The target was the plasmid stabilization protein from Rhizobiaceae.

Target sequence: MKVRFSDRALAYLRSEQAYLARFDRRAARATARQIRKAAEIIAEYPQAGQTVPMIPGVRRYVSAPYIIDYIETGGAIVVLAIRHGRQSPRVPDQDDALPDTFET

Starting antibody Fv, numbered sequentially along its heavy (H:) and light (L:) chains: VH: QVQLVQSGAEVKKPGASVKVSCKASGYTFTNYGIHWVRQAPGQGLEWIGYIFPRFDYTYYNQKFKNRVTMTRDTSTSTAYMELSRLRSEDTAVYYCARGYINDENGLEAFDIWGQGTTLTVSS VL: DIQMTQSPSSLSASVGDRVTITCKASQSLIKNGKNFLNWYQQKPGKAPKLLIYAASTLASGVPSRFSGSGSGTDFTLTISPVQAEDFATYYCQQSLSNPITFGAGTKLELK

The two are predicted to dock like this:
Amino acid sequence: MKVRFSDRALAYLRSEQAYLARFDRRAARATARQIRKAAEIIAEYPQAGQTVPMIPGVRRYVSAPYIIDYIETGGAIVVLAIRHGRQSPRVPDQDDALPDTFET
Amino acid sequence: QVQLVQSGAEVKKPGASVKVSCKASGYTFTNYGIHWVRQAPGQGLEWIGYIFPRFDYTYYNQKFKNRVTMTRDTSTSTAYMELSRLRSEDTAVYYCARGYINDENGLEAFDIWGQGTTLTVSS
Amino acid sequence: DIQMTQSPSSLSASVGDRVTITCKASQSLIKNGKNFLNWYQQKPGKAPKLLIYAASTLASGVPSRFSGSGSGTDFTLTISPVQAEDFATYYCQQSLSNPITFGAGTKLELK
């Protein structure tokens, strides 16, 4: 299945890679590979992420320390956002599923 | 009480631009996609594209890609569609519609529609 | 792009009749065992109204005289018995693949 990245997701990925590369190029490359592998898993298993209860169709895939919000629509997987979790992944609960993951 | 209320009718000359608004109420605006669909006089329905407001993600029908911009203002729960370089063929009623996706099925249908905005493009 | 072909383009019926409208997709609309096909009703001067999604599931508040059937590429909307308020134009729509596409419509007229 095709995977598309939103402009927001691409901007985050570029910013994260640029930041890491200033201190550790190996870490920057590993992060890029990690996100690509996560996208491949999602493309093969679109239901791998947990549903986000108040946002229909949106799922959250955790590839620690990163959280990937995505949707399957129009024949493709769309990665809507990528962010860094504050800590190692914890068991998802209602607070982690709330729409406060994005500033409005 | 769930509704989409669109801005009023527009009359434009060829070459101009139009910006149509679609205000949502009665539900959490950022949780659903807003699609735009048009209908020329006496014709069927044509999909223009959508925006997912929470993520500011847009996808446009290739037919319109270089002439359409979809935006939103989450503080006013309002979506916008701007169509530029207008032609007489753009004369149509423009609808916004809420897209609903079943979490388990991935199905998308348009369950709530705005009342439509009539655009007339003439010299 | 997935083309949606509706037939007939129009038909006449009397109240109480059984009416069928067909919709054919240029490719299968099945994914994970589900059909990505929706039906809408539109009355003059009004926005479309969702009738059926997933080929056969009635939307909330839609009378049971409307039914959808079919799978893959061939779909049918059935209205039985036709009521006075059912004279309108009906559209099928695929939601499997972008761009989202509609059939050209079928106008149901009073005989």

All structures and outcomes described here were predicted by computation rather than measured.

## Variant 1: H:Arg54 to Phe

The predicted change in binding for H:Arg54 to Phe, in CDR-H2, was a large decrease. The arginine had rested against target Ile55 and Phe102 and made a backbone hydrogen bond to target Arg8. The variant could not be placed reliably on the target, so the cause was uncertain, although a rigid ring may have fitted poorly where a flexible chain had lain. The starting sequence remained the working design.

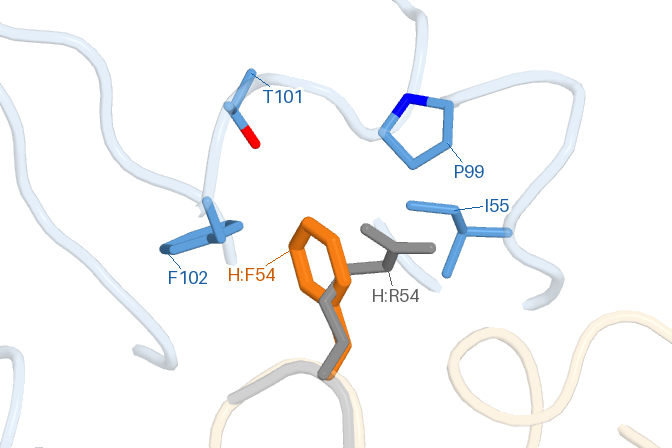
H:Arg54 (gray) to Phe (orange), overlaid on the earlier pose, with target Ile55, Pro99, Thr101 and Phe102 in blue. In every panel, a dashed line is a polar contact in that particular model; some don't hold up in repeat predictions, and the text doesn't count them.

## Variant 2: H:Tyr50 to Ser

For the H:Tyr50 to Ser variant, predicted affinity fell far below that of the working design, and the edit was dropped. This CDR-H2 tyrosine had only grazed target Thr73, yet with serine no dependable binding mode emerged. So slight a contact did not explain the loss; the ring may have supported the neighboring binder loops.

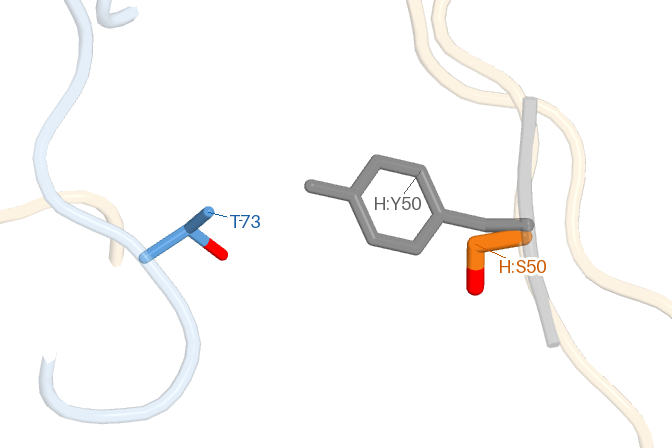
H:Tyr50 to Ser, overlaid on the earlier pose beside target Thr73.

## Variant 3: H:Phe55 to Tyr

When the binder carried H:Phe55 to Tyr, its predicted affinity rose. The CDR-H2 ring stayed against target Leu80 and Ala81 and gave up target Phe102, but now touched and hydrogen-bonded to target Asp69. A hydroxyl suits a carboxylate beside a hydrophobic patch, and this gain apparently outweighed H:Asp103 losing its contacts with target Thr51 and Gly57. The variant became the working design.

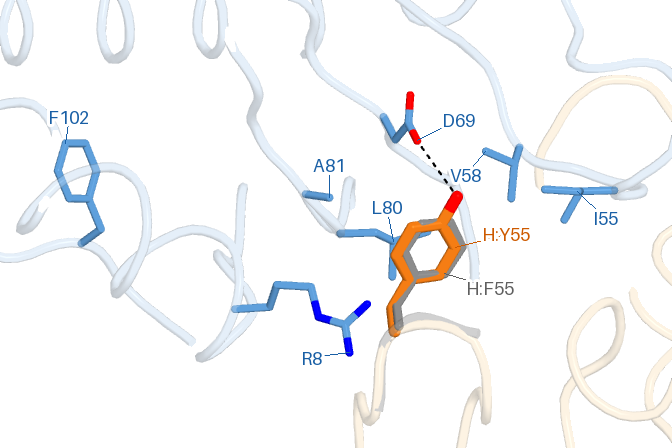
H:Phe55 to Tyr among target residues including Asp69, Leu80, Ala81 and Phe102.

## Variant 4: H:Tyr50 to Glu

Following H:Tyr50 to Glu, the complex showed severely impaired predicted binding, and the edit was discarded. Tyrosine had brushed target Thr73 and Val78, whereas glutamate left the binder's placement uncertain. Since neutral serine had also fared badly, losing the ring was a likelier common cause than adding charge.

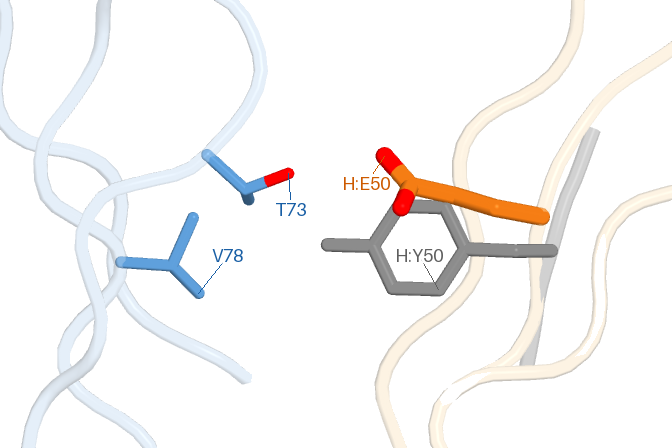
H:Tyr50 to Glu near target Thr73 and Val78.

## Variant 5: H:Phe52 to Trp

In the H:Phe52 to Trp variant, predicted recognition of the target was much poorer. The CDR-H2 phenylalanine had nestled against target Val58, Ile71 and Leu80. Tryptophan kept only the first two, and H:Tyr55 no longer lay against target Asp69. The larger ring probably fitted this hydrophobic patch badly and disturbed its neighbor. Phenylalanine was retained.

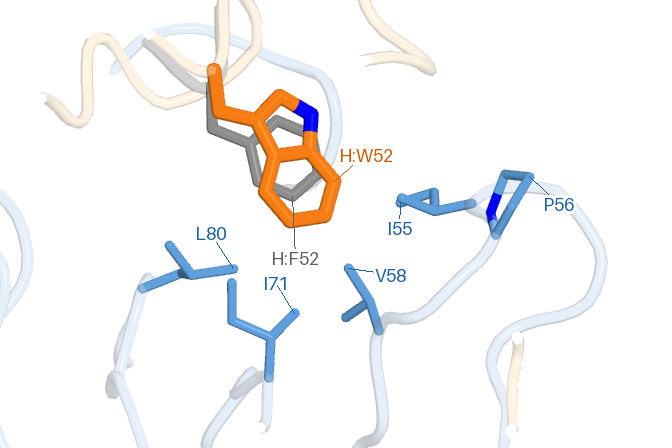
H:Phe52 to Trp with target Ile55, Pro56, Val58, Ile71 and Leu80.

## Variant 6: H:Asn31 to Trp

With H:Asn31 to Trp, in CDR-H1, predicted binding deteriorated sharply versus the working design. Asparagine had hydrogen-bonded to the backbone of target Met54 and touched target Ile55. Tryptophan instead leaned on that methionine without the bond, and the binder shifted, suggesting that this target loop favored a compact polar partner. The edit was not kept.

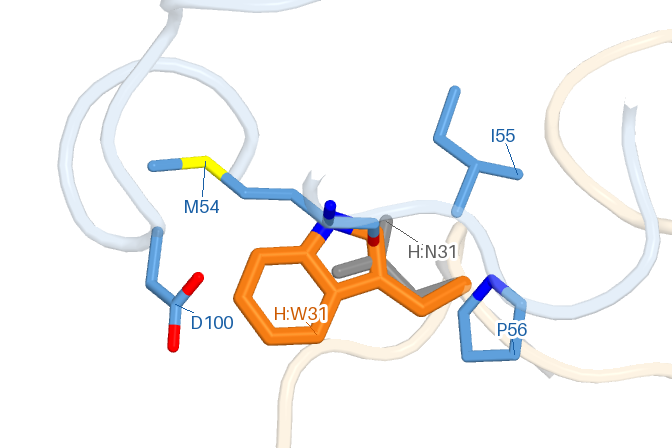
H:Asn31 to Trp, with the earlier binder overlaid on the new pose near target Met54, Ile55, Pro56 and Asp100.

## Variant 7: L:Leu96 to Arg

The computed effect of L:Leu96 to Arg, in CDR-L3, was a large decrease in binding, and leucine stayed. Both residues made the same main-chain hydrogen bond with target Gly75, while elsewhere H:Asn31 lost touch with target Ile55. These contacts did not account for so large an effect.

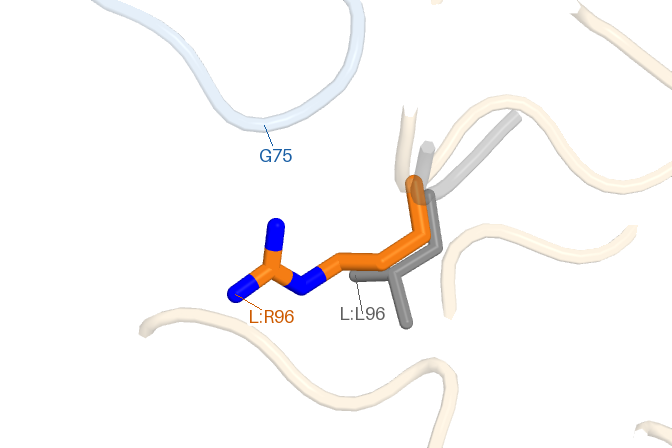
L:Leu96 to Arg beside target Gly75.

## Variant 8: H:Asn105 to Asp

For the H:Asn105 to Asp variant, predicted affinity stayed about level. This CDR-H3 asparagine had only skimmed target Gln47 and Glu72, and aspartate made no lasting contact. Nearby, H:Asp103 regained its contact with target Thr51 and its hydrogen bond to the target Gly57 backbone, and added a backbone hydrogen bond to target Arg59. These brought no clear benefit, and the edit was left out.

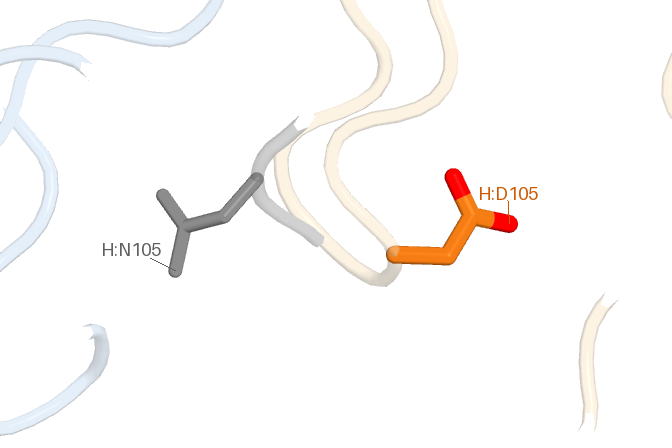
H:Asn105 to Asp, with the earlier binder overlaid on the new pose and no target residue close enough to draw.

## Variant 9: H:Ala109 to Trp

When the binder carried H:Ala109 to Trp, its predicted affinity rose. Neither residue at this CDR-H3 position made a persistent target contact, but H:Asp103 gained the same interactions with target Thr51, Gly57 and Arg59 as in variant 8. Because they had brought no net improvement there, they could not alone explain this one. Tryptophan may have braced the loop from within the antibody. The edit joined H:Tyr55 in the working design.

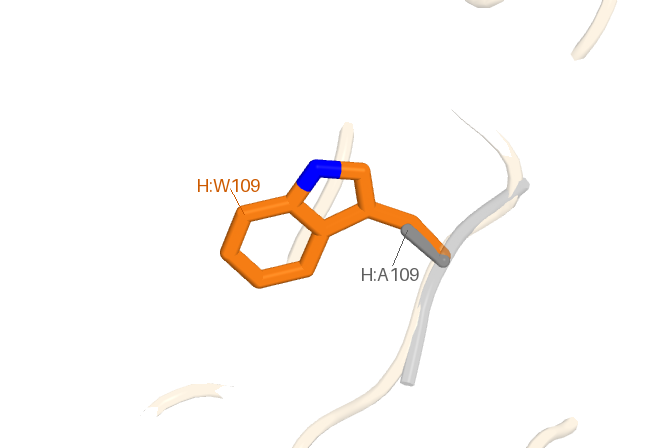
H:Ala109 to Trp, with no target residue near enough to show.

## Variant 10: H:Gly33 to Leu

Following H:Gly33 to Leu, in CDR-H1, the complex showed improved predicted binding. Glycine had made no sustained target contact, whereas leucine just reached target Ile71, and H:Tyr50 now settled against target Thr73. The added side chain plausibly filled space at the edge of the hydrophobic patch and steadied the tyrosine. The edit was carried forward.

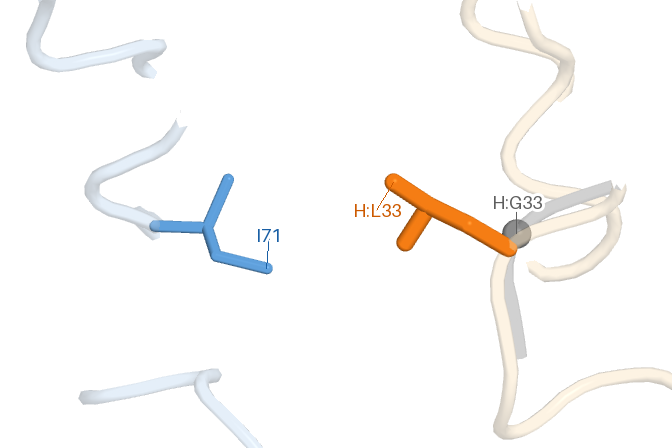
H:Gly33 to Leu beside target Ile71.

## Variant 11: H:Tyr55 to Val

In the H:Tyr55 to Val variant, predicted recognition was poorer, so tyrosine remained. Valine touched target Leu80 and Phe102 but lost target Ala81 and Asp69, including the hydrogen bond. H:Tyr57 also parted from target Leu80, and H:Ile101 from target Ile71. Framework H:Arg72 no longer sat near the like-charged target Arg8, but any relief was evidently insufficient. Together with variant 3, this suggested that the site favored tyrosine's reach and hydroxyl.

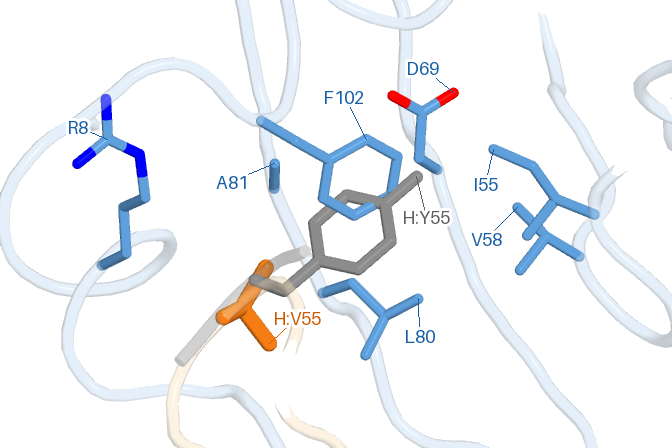
H:Tyr55 to Val among target residues including Arg8, Asp69, Leu80, Ala81 and Phe102.

## Variant 12: H:Ile101 to Val

With H:Ile101 to Val, in CDR-H3, predicted binding held about steady versus the working design. Valine preserved the contacts with target Gly57 and Ile71 and added a main-chain hydrogen bond with that glycine. Either branched hydrophobic residue seemed adequate, and isoleucine was kept.

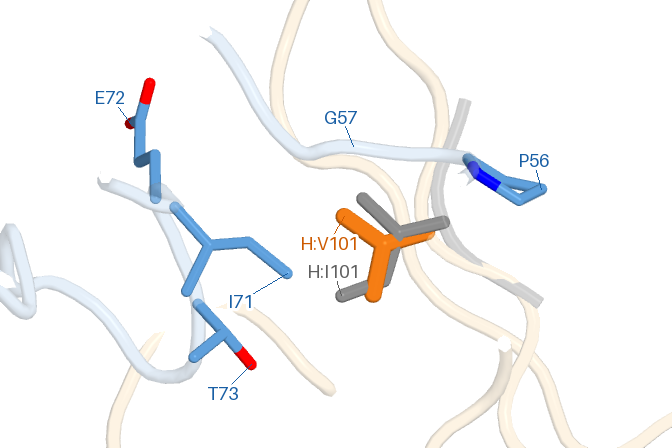
H:Ile101 to Val with target Pro56, Gly57, Ile71, Glu72 and Thr73.

## Variant 13: H:Glu104 to Lys

The predicted change in binding for H:Glu104 to Lys was negligible. Both residues hydrogen-bonded to target Gln47 through the CDR-H3 backbone, which probably explained why reversing the side-chain charge mattered so little. The edit was not adopted.

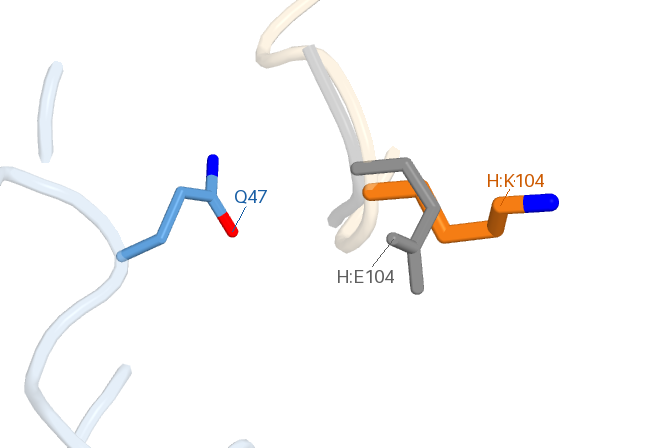
H:Glu104 to Lys beside target Gln47.

## Variant 14: L:Asn98 to Ser

For the L:Asn98 to Ser variant, predicted affinity stayed roughly level. The shorter CDR-L3 residue no longer pressed against target Gly74 but kept the hydrogen bond between their backbones, so the lost contact appeared dispensable. The working design was unchanged.

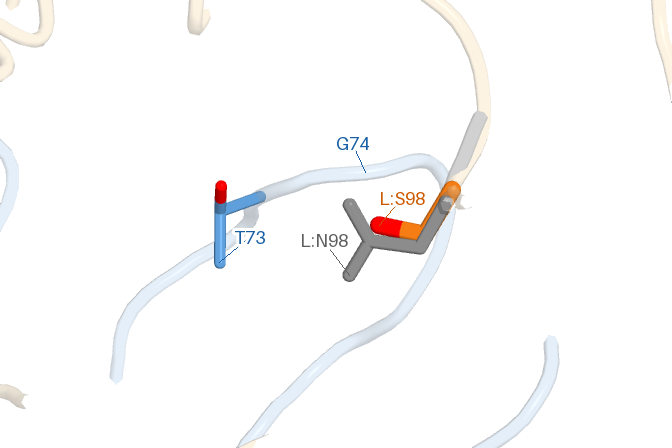
L:Asn98 to Ser near target Thr73 and Gly74.

## Variant 15: L:Ser97 to Met

When the binder carried L:Ser97 to Met, its predicted affinity held about steady. Both CDR-L3 residues made only glancing contact with target Gly74 and Gly75, so the longer side chain apparently found nothing more to engage. Serine was retained.

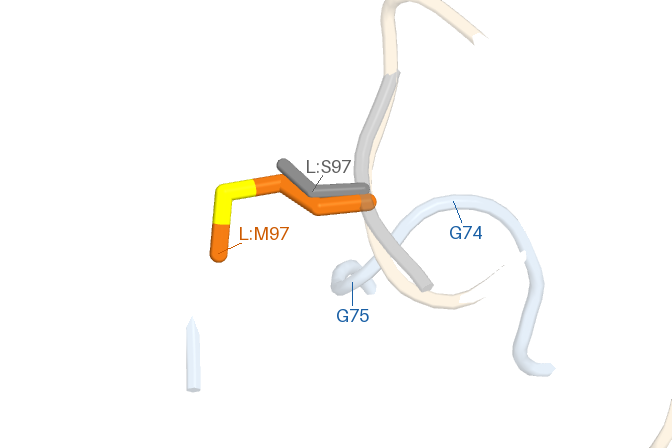
L:Ser97 to Met near target Gly74 and Gly75.

## What the predictions favored

The best design combined H:Phe55 to Tyr, H:Ala109 to Trp and H:Gly33 to Leu. Its interface was modelled with confidence, and its predicted binding was far better than that of the starting antibody.

Final sequence: VH: QVQLVQSGAEVKKPGASVKVSCKASGYTFTNYLIHWVRQAPGQGLEWIGYIFPRYDYTYYNQKFKNRVTMTRDTSTSTAYMELSRLRSEDTAVYYCARGYINDENGLEWFDIWGQGTTLTVSS VL: DIQMTQSPSSLSASVGDRVTITCKASQSLIKNGKNFLNWYQQKPGKAPKLLIYAASTLASGVPSRFSGSGSGTDFTLTISPVQAEDFATYYCQQSLSNPITFGAGTKLELK

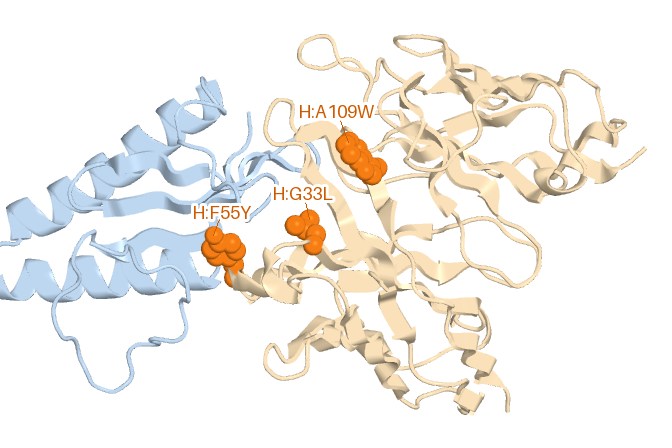
The final complex, with the target pale blue, the binder pale orange, and H:Leu33, H:Tyr55 and H:Trp109 as orange spheres.

The predictions favored CDR-H2 aromatics matched in size to the target's hydrophobic surface: H:Phe52 against target Ile55, Val58, Ile71 and Leu80, H:Tyr57 against target Val78 and Leu80, and H:Tyr55 offering both a ring and a hydrogen bond to target Asp69. Around them, they favored keeping the ring of H:Tyr50, the flexible H:Arg54, and the small polar H:Asn31 at the backbone of target Met54. Hydrophobic bulk at H:Leu33 and H:Trp109 helped despite little or no target contact, perhaps by supporting the loops.

CDR-H3 met the region around target Gly57 through H:Asp103 and H:Ile101, for which valine served about as well. Backbone bonds at H:Glu104 and L:Asn98 survived the side-chain changes tried, at no evident cost. A backbone contact did not guarantee such freedom, however, as arginine in place of L:Leu96 was strongly disfavored. The predictions also argued against tryptophan at H:Asn31 or H:Phe52, phenylalanine at H:Arg54, and removing the ring of H:Tyr50 or H:Tyr55.